The site on this Methylobacterium DUF6894 family protein posed a mixed chemical problem. Nonpolar side chains from a helix and neighboring strands lay beside several acidic residues and an arginine, so a nanobody had to cover a greasy surface without stranding charged groups away from water.

Target sequence: MKRDLVEPSIGKQMQRFYFDVQNDEAETDHVGVLCRDLDGVRACAVRTAACIAAEEAALRSHYHIIIIVRNEDGQTVFKTSLHIASV

Starting nanobody (VHH): QVQLQESGGGLVQAGGSLRLSCAASGRTSILNFMGWFRQAPGKEREFVAAINIGFDQTYDADSVKGRFAISRDNAKNTVYLQMNSLKPEDTAVYYCAASARLNLRAVNPSKKYWGQGTQVTVSS

A model of the two together, with the target as the first chain:
Amino acid sequence: MKRDLVEPSIGKQMQRFYFDVQNDEAETDHVGVLCRDLDGVRACAVRTAACIAAEEAALRSHYHIIIIVRNEDGQTVFKTSLHIASV
Amino acid sequence: QVQLQESGGGLVQAGGSLRLSCAASGRTSILNFMGWFRQAPGKEREFVAAINIGFDQTYDADSVKGRFAISRDNAKNTVYLQMNSLKPEDTAVYYCAASARLNLRAVNPSKKYWGQGTQVTVSS
């Protein structure tokens, strides 16, 4: 584990990102999540998809989840998808 | 399924403090957010605060900003609501809520897991 031995990090300049969920229905994120950088955006999007997938796996053998991340200007900056298919 | 159990409610004087706890059990690995809503008699249930489990990022309603703080103990699957500078208008039943979704405020109530609620009463 590395310690921060230098000046304060980029974390002082948090930005808000909005994580929309597309599955059987569209779920628009009106609240948003403050993230320090794109690594945080990816982690949050992937975790959200994984959590929804785990919840749905008890109910279905097939489904598809898309997370679309928008910045404060409404621009899509990241997209991830997860597909579950049980044989 | 997930079970949520609140504790810490009670009677307190205005200006006082209380700490609410919510312990999650069952399939807690599916949870992405945990948080608190409250409902005063004759009013709709309203959002209070939430925390993203993956990032420990917190969100507060404007009416409680600066007075309430949500936090989490990862080892115990437990979230806390520290309530300071309490006012009579904070009197309500406080409900723990959790979801696999990111945005507790916009999520349909039927897609949330709910606790049974704990009464908080603030006397003047």

All structures and binding effects here were computed, not measured, and may be mistaken. Numbering is sequential along each chain, not by an antibody scheme.

Initially, the binder's CDR1 lay along the target helix from Arg47 to Glu55, and CDR2 met the region around Val33. CDR3 reached both the target's Phe19 and its acidic loop containing Glu25, Glu27 and Asp29. Each design made replacements in the template, the best binder so far, and was compared with it.

## Design 1

Replacing Asn52 with Phe in CDR2 gave higher predicted affinity. The asparagine had no stable partner, whereas the ring lay against target Val33, Cys44 and Arg47. Covering this largely nonpolar patch probably outweighed losses elsewhere, including binder Asn103's hydrogen bond to target Asp29. Phe52 entered the template.

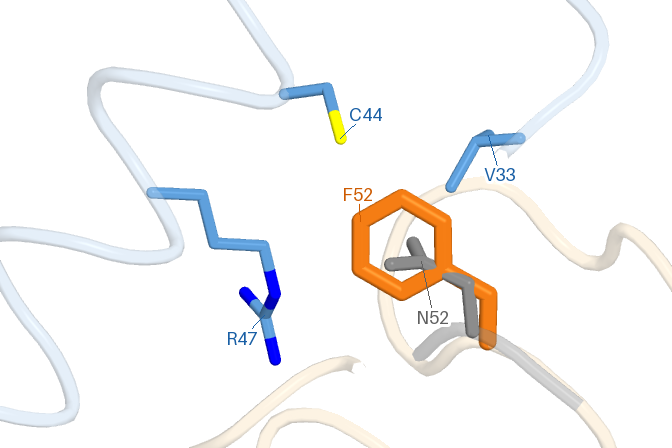
Asn52 to Phe, with the old side chain gray, the new one orange, and target Val33, Cys44 and Arg47 blue. Dashes in these pictures mark polar contacts in a single prediction; the discussion ignores those that don't recur across predictions.

## Design 2

With Asn32 to Leu in CDR1, predicted binding was weaker. Asparagine had hydrogen-bonded to target Arg47 and Thr48 and touched Cys51. Leucine kept only nonpolar contact with the first two, suggesting that this part of the helix preferred a polar partner. Asn32 stayed.

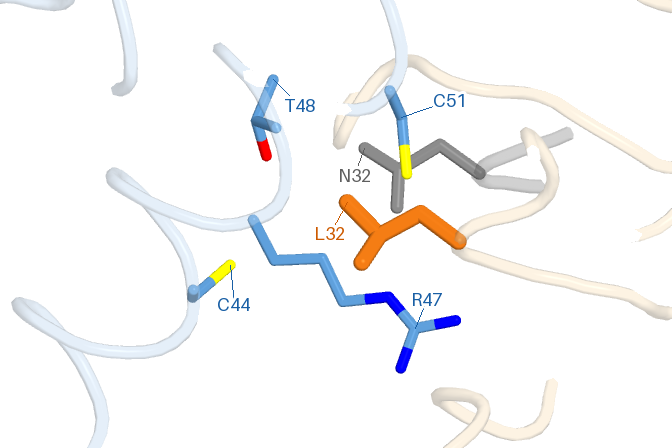
Asn32 to Leu beside target Arg47, Thr48 and Cys51.

## Design 3

Leu31 to Lys in CDR1 came with Phe55 to Tyr and Tyr59 to Pro in CDR2, and computed binding went down. No reliable bound arrangement emerged. A hydroxyl might have been unwelcome where Phe55 had met target Ala43 and Cys44, or proline might have distorted the binder's backbone. The effects could not be separated, and none was kept.

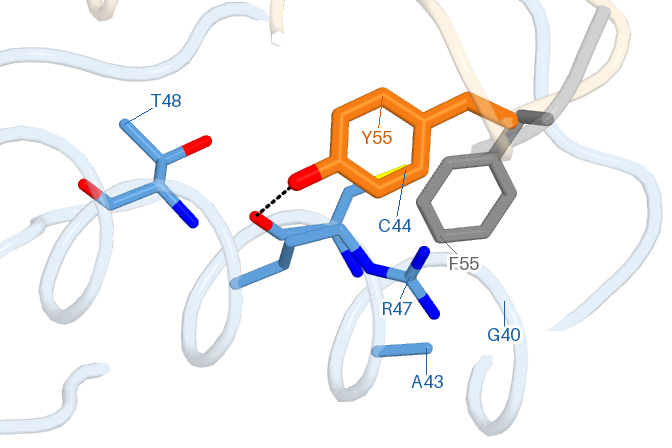
Phe55 to Tyr near target Gly40, Ala43 and Cys44.

## Design 4

Phe55 to Met left predicted affinity essentially unchanged. The flexible methionine touched target Cys35 instead of Ala43 and Cys44, apparently trading one hydrophobic contact for a comparable one. The template retained Phe55.

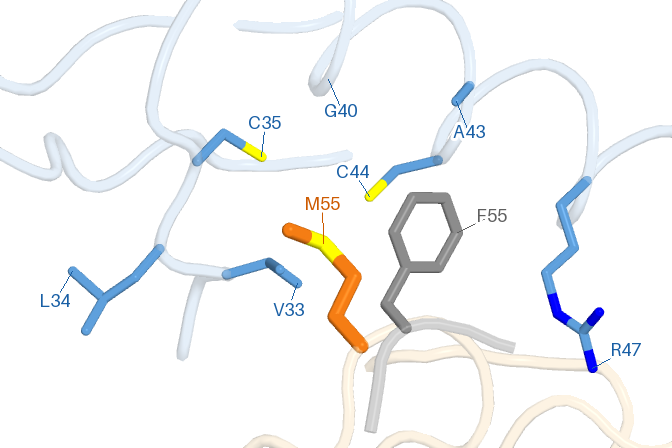
Phe55 to Met among target Cys35, Ala43 and Cys44.

## Design 5

Arg101 to Val in CDR3 was predicted to impair binding. Valine still touched target Ile52 but could not reproduce arginine's salt bridges to Glu27 and Glu55. Losing the positive charge between these carboxylates was the likely cost, and Arg101 remained.

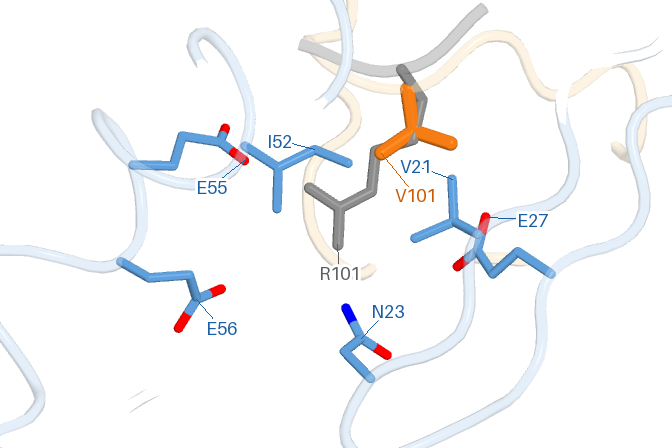
Arg101 to Val with target Glu27, Ile52 and Glu55.

## Design 6

Ser29 to Gly, Asn32 to His, Phe52 to Val and Leu102 to His together gave lower predicted affinity. The binder could not be placed with confidence. The replacements spanned all three CDRs, altering the amide bonded to target Thr48, the ring on Val33 and the leucine against Phe19. No single cause could be assigned, and the template stood.

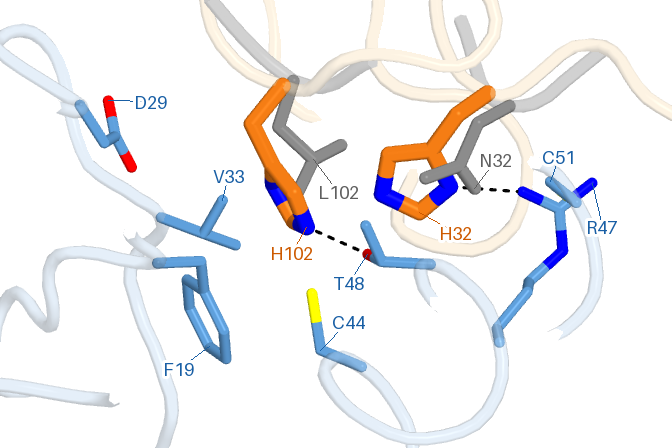
Leu102 to His and Asn32 to His near target Phe19, Arg47 and Thr48.

## Design 7

With Asn32 to Gln in CDR1, plus Leu102 to Thr and Ala106 to Asp in CDR3, computed binding went up. Glutamine preserved the hydrogen bond to target Thr48 and rested against Arg47 without bonding to it. The smaller threonine kept target Phe19 and Thr48 but lost Cys44. Asp106 grazed target His30 and Val31, where alanine had made no lasting contact. All three were carried forward, their individual contributions unresolved.

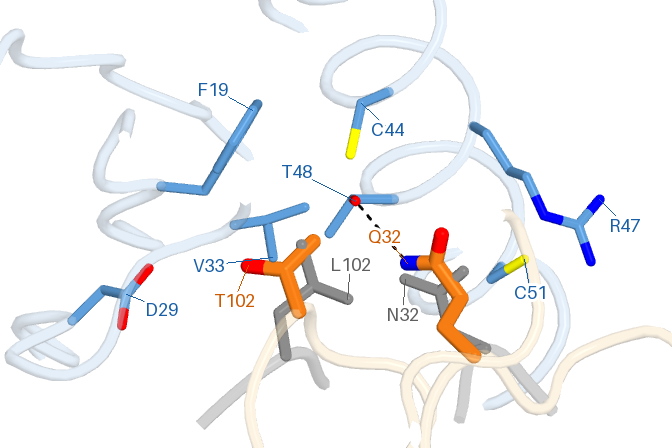
Leu102 to Thr and Asn32 to Gln beside target Phe19, Arg47 and Thr48.

## Design 8

Phe52 to Asn and Tyr59 to Thr in CDR2, with Arg105 to Gly and Lys111 to Arg in CDR3, made predicted binding much weaker. Positions 52 and 105 nearly lost hold of target Val33 and Val31, respectively. Thr59 lacked tyrosine's hydrogen bond to the target Gly32 backbone, and position 111's salt bridge moved from target Glu25 to Glu27. Design 1 suggested that removing Phe52 explained part of the drop. The set was discarded.

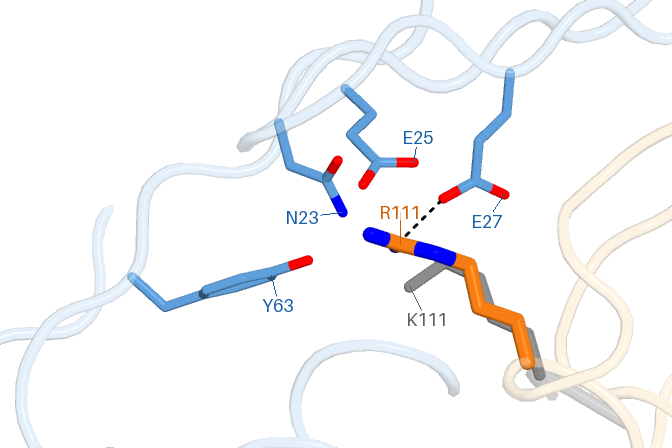
Lys111 to Arg near target Glu25 and Glu27.

## Design 9

Predicted affinity was lower after Tyr59 to Leu alone. Tyrosine had covered target Val31 and hydrogen-bonded to the Gly32 backbone, while the shorter leucine only brushed Val31. Both reach and the hydroxyl probably mattered, and Tyr59 stayed.

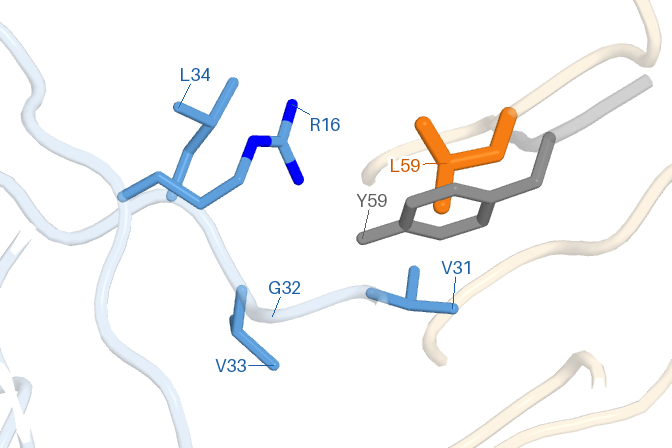
Tyr59 to Leu beside target Val31 and Gly32.

## Design 10

Computed binding went down with Asp106 to Gly. Only a faint contact with target His30 disappeared, too little to explain the result, although glycine may have loosened CDR3. The template kept Asp106.

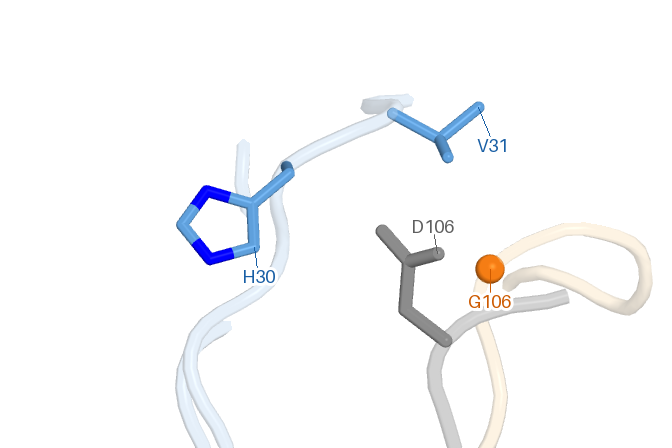
Asp106 to Gly with target His30 and Val31.

## Design 11

Arg101 to Tyr gave weaker predicted binding. The ring touched target Val21, Glu27 and Ile52, and the residue hydrogen-bonded to Asn23 and Glu56, but arginine's salt bridges were gone. Binder Lys111 also exchanged target Glu25 for Glu56. Extra neutral contacts apparently could not substitute for charge pairing, and Arg101 was retained.

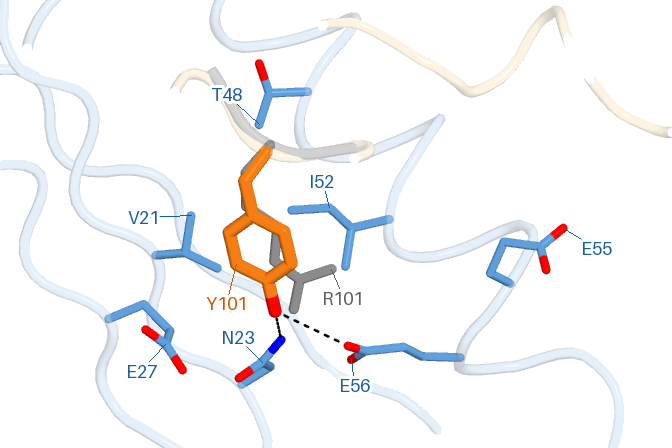
Arg101 to Tyr among target Asn23, Glu27, Ile52 and Glu56.

## Design 12

Phe33 to Ile in CDR1, with Arg105 to Gly and Tyr113 to Leu in CDR3, left computed binding about level. These positions lost their respective contacts with target Val33, Val31 and Glu55. New packing elsewhere may have compensated, as binder Phe52, Phe55 and Ala100 reached target Cys44, Val33 and Ile52. The template did not change.

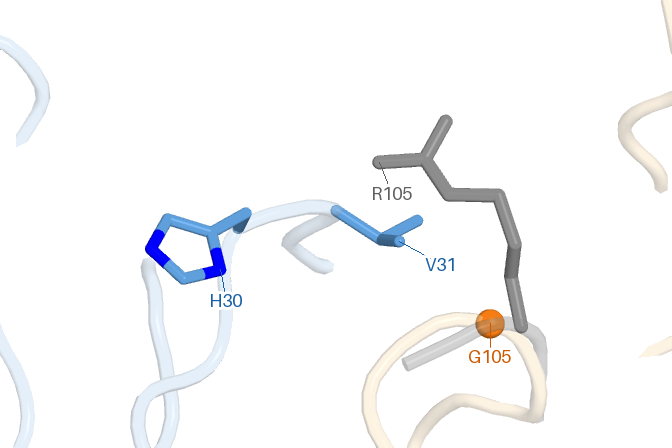
Arg105 to Gly near target His30 and Val31.

## Design 13

Arg101 to Asp was predicted to impair binding severely. No dependable complex was obtained, but a carboxylate in arginine's place would have faced target Glu27 and Glu55. Repulsion plausibly explained why this cost more than the neutral replacements had. Arg101 stayed.

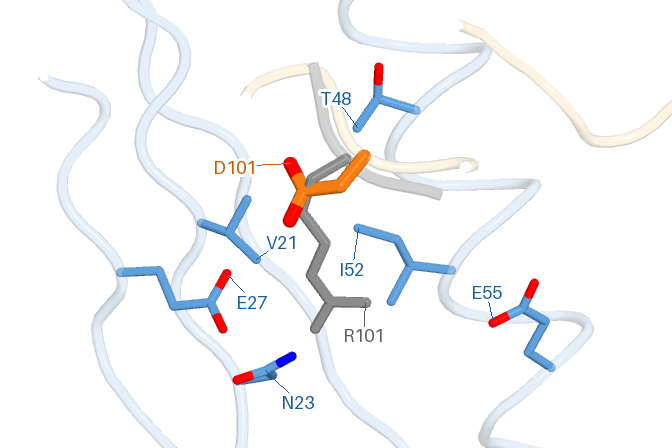
Arg101 to Asp beside target Glu27 and Glu55.

## Design 14

With Arg105 to His, predicted affinity was lower. Both residues lay against target Val31, so the contacts offered no clear explanation. Arginine's charge may have suited the acidic loop, although Design 12 had tolerated its removal alongside other replacements. Histidine was not adopted.

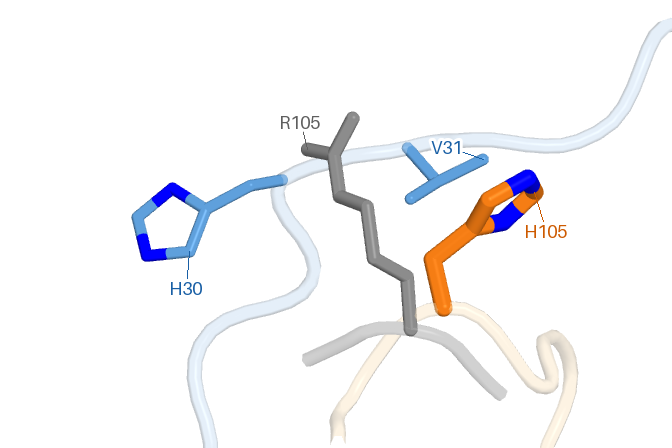
Arg105 to His with target His30 and Val31.

## Design 15

Ser29 to Phe and Ile30 to Leu in CDR1, Asp56 to Gly in CDR2 and Lys112 to Leu in CDR3 were together predicted to improve binding. Leu30 added target Ala54 to isoleucine's contacts with Cys51 and Glu55. Phe29 merely skimmed Cys51, and its backbone no longer bonded to target Arg47. Positions 56 and 112 had no persistent partners before or after.

Elsewhere, binder Asp106 gained a hydrogen bond to the target His30 backbone but approached the like-charged Asp29. Broader coverage of the helix may have helped, though no replacement was isolated. All four joined the template.

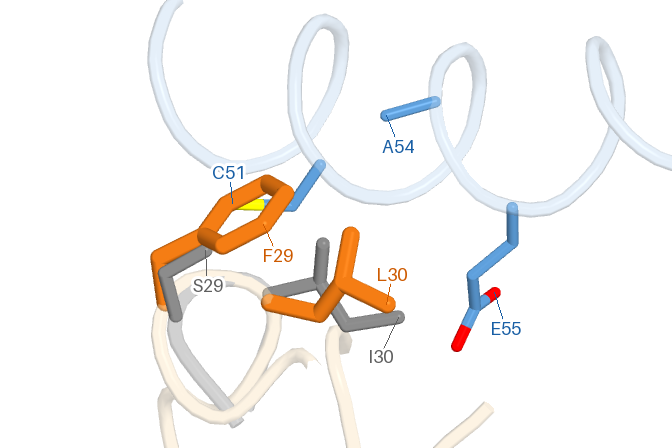
Ile30 to Leu and Ser29 to Phe near target Cys51, Ala54 and Glu55.

## Design 16

Phe33 to Ser in CDR1 made predicted binding stronger. The ring had touched target Val33, whereas serine made no lasting contact. Meanwhile, binder Phe52 regained target Cys44 and binder Thr102 reached Val33, although hydrogen bonds to target Gly32 and Asp29 were lost. Removing bulk may have let the neighboring side chains settle closer. Ser33 was kept.

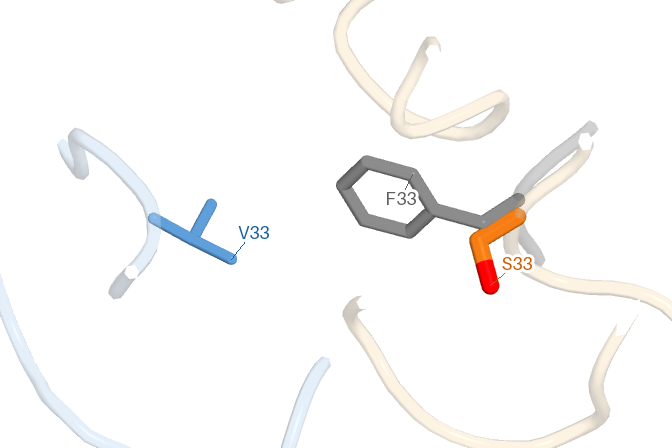
Phe33 to Ser beside target Val33.

## What the predictions favored

Design 16 was the best overall, with much higher predicted affinity than the starting nanobody and a confidently modelled interface.

Final sequence: QVQLQESGGGLVQAGGSLRLSCAASGRTFLLQSMGWFRQAPGKEREFVAAIFIGFGQTYDADSVKGRFAISRDNAKNTVYLQMNSLKPEDTAVYYCAASARTNLRDVNPSKLYWGQGTQVTVSS

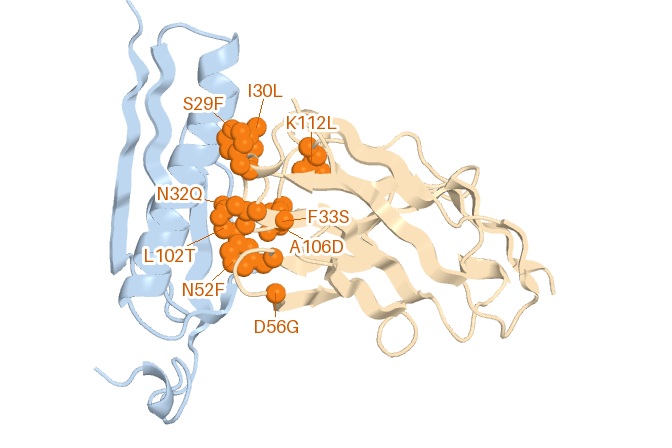
The final complex, with the target pale blue, the binder pale orange and side chains differing from the start as orange spheres.

The predictions favored a positive charge at binder position 101, where arginine bridged target Glu27 and Glu55, with binder Lys111 pairing with Glu25 and Glu27 nearby. They favored a nonpolar ring at 52 over target Val33 and Cys44, tyrosine at 59 against Val31, and a hydrogen-bonding amide at 32 facing Thr48. In the binder, Arg105 was preferred to histidine, Asp106 to glycine, and a small serine at 33 to phenylalanine. Position 55 accepted either phenylalanine or methionine, while Leu30 and Thr102 were supported only as parts of combinations.

The choices to avoid were a neutral or, above all, acidic residue at 101, and leucine in place of the amide at 32 or the tyrosine at 59. Matching each patch's chemistry appeared to matter more for predicted binding than simply adding contacts.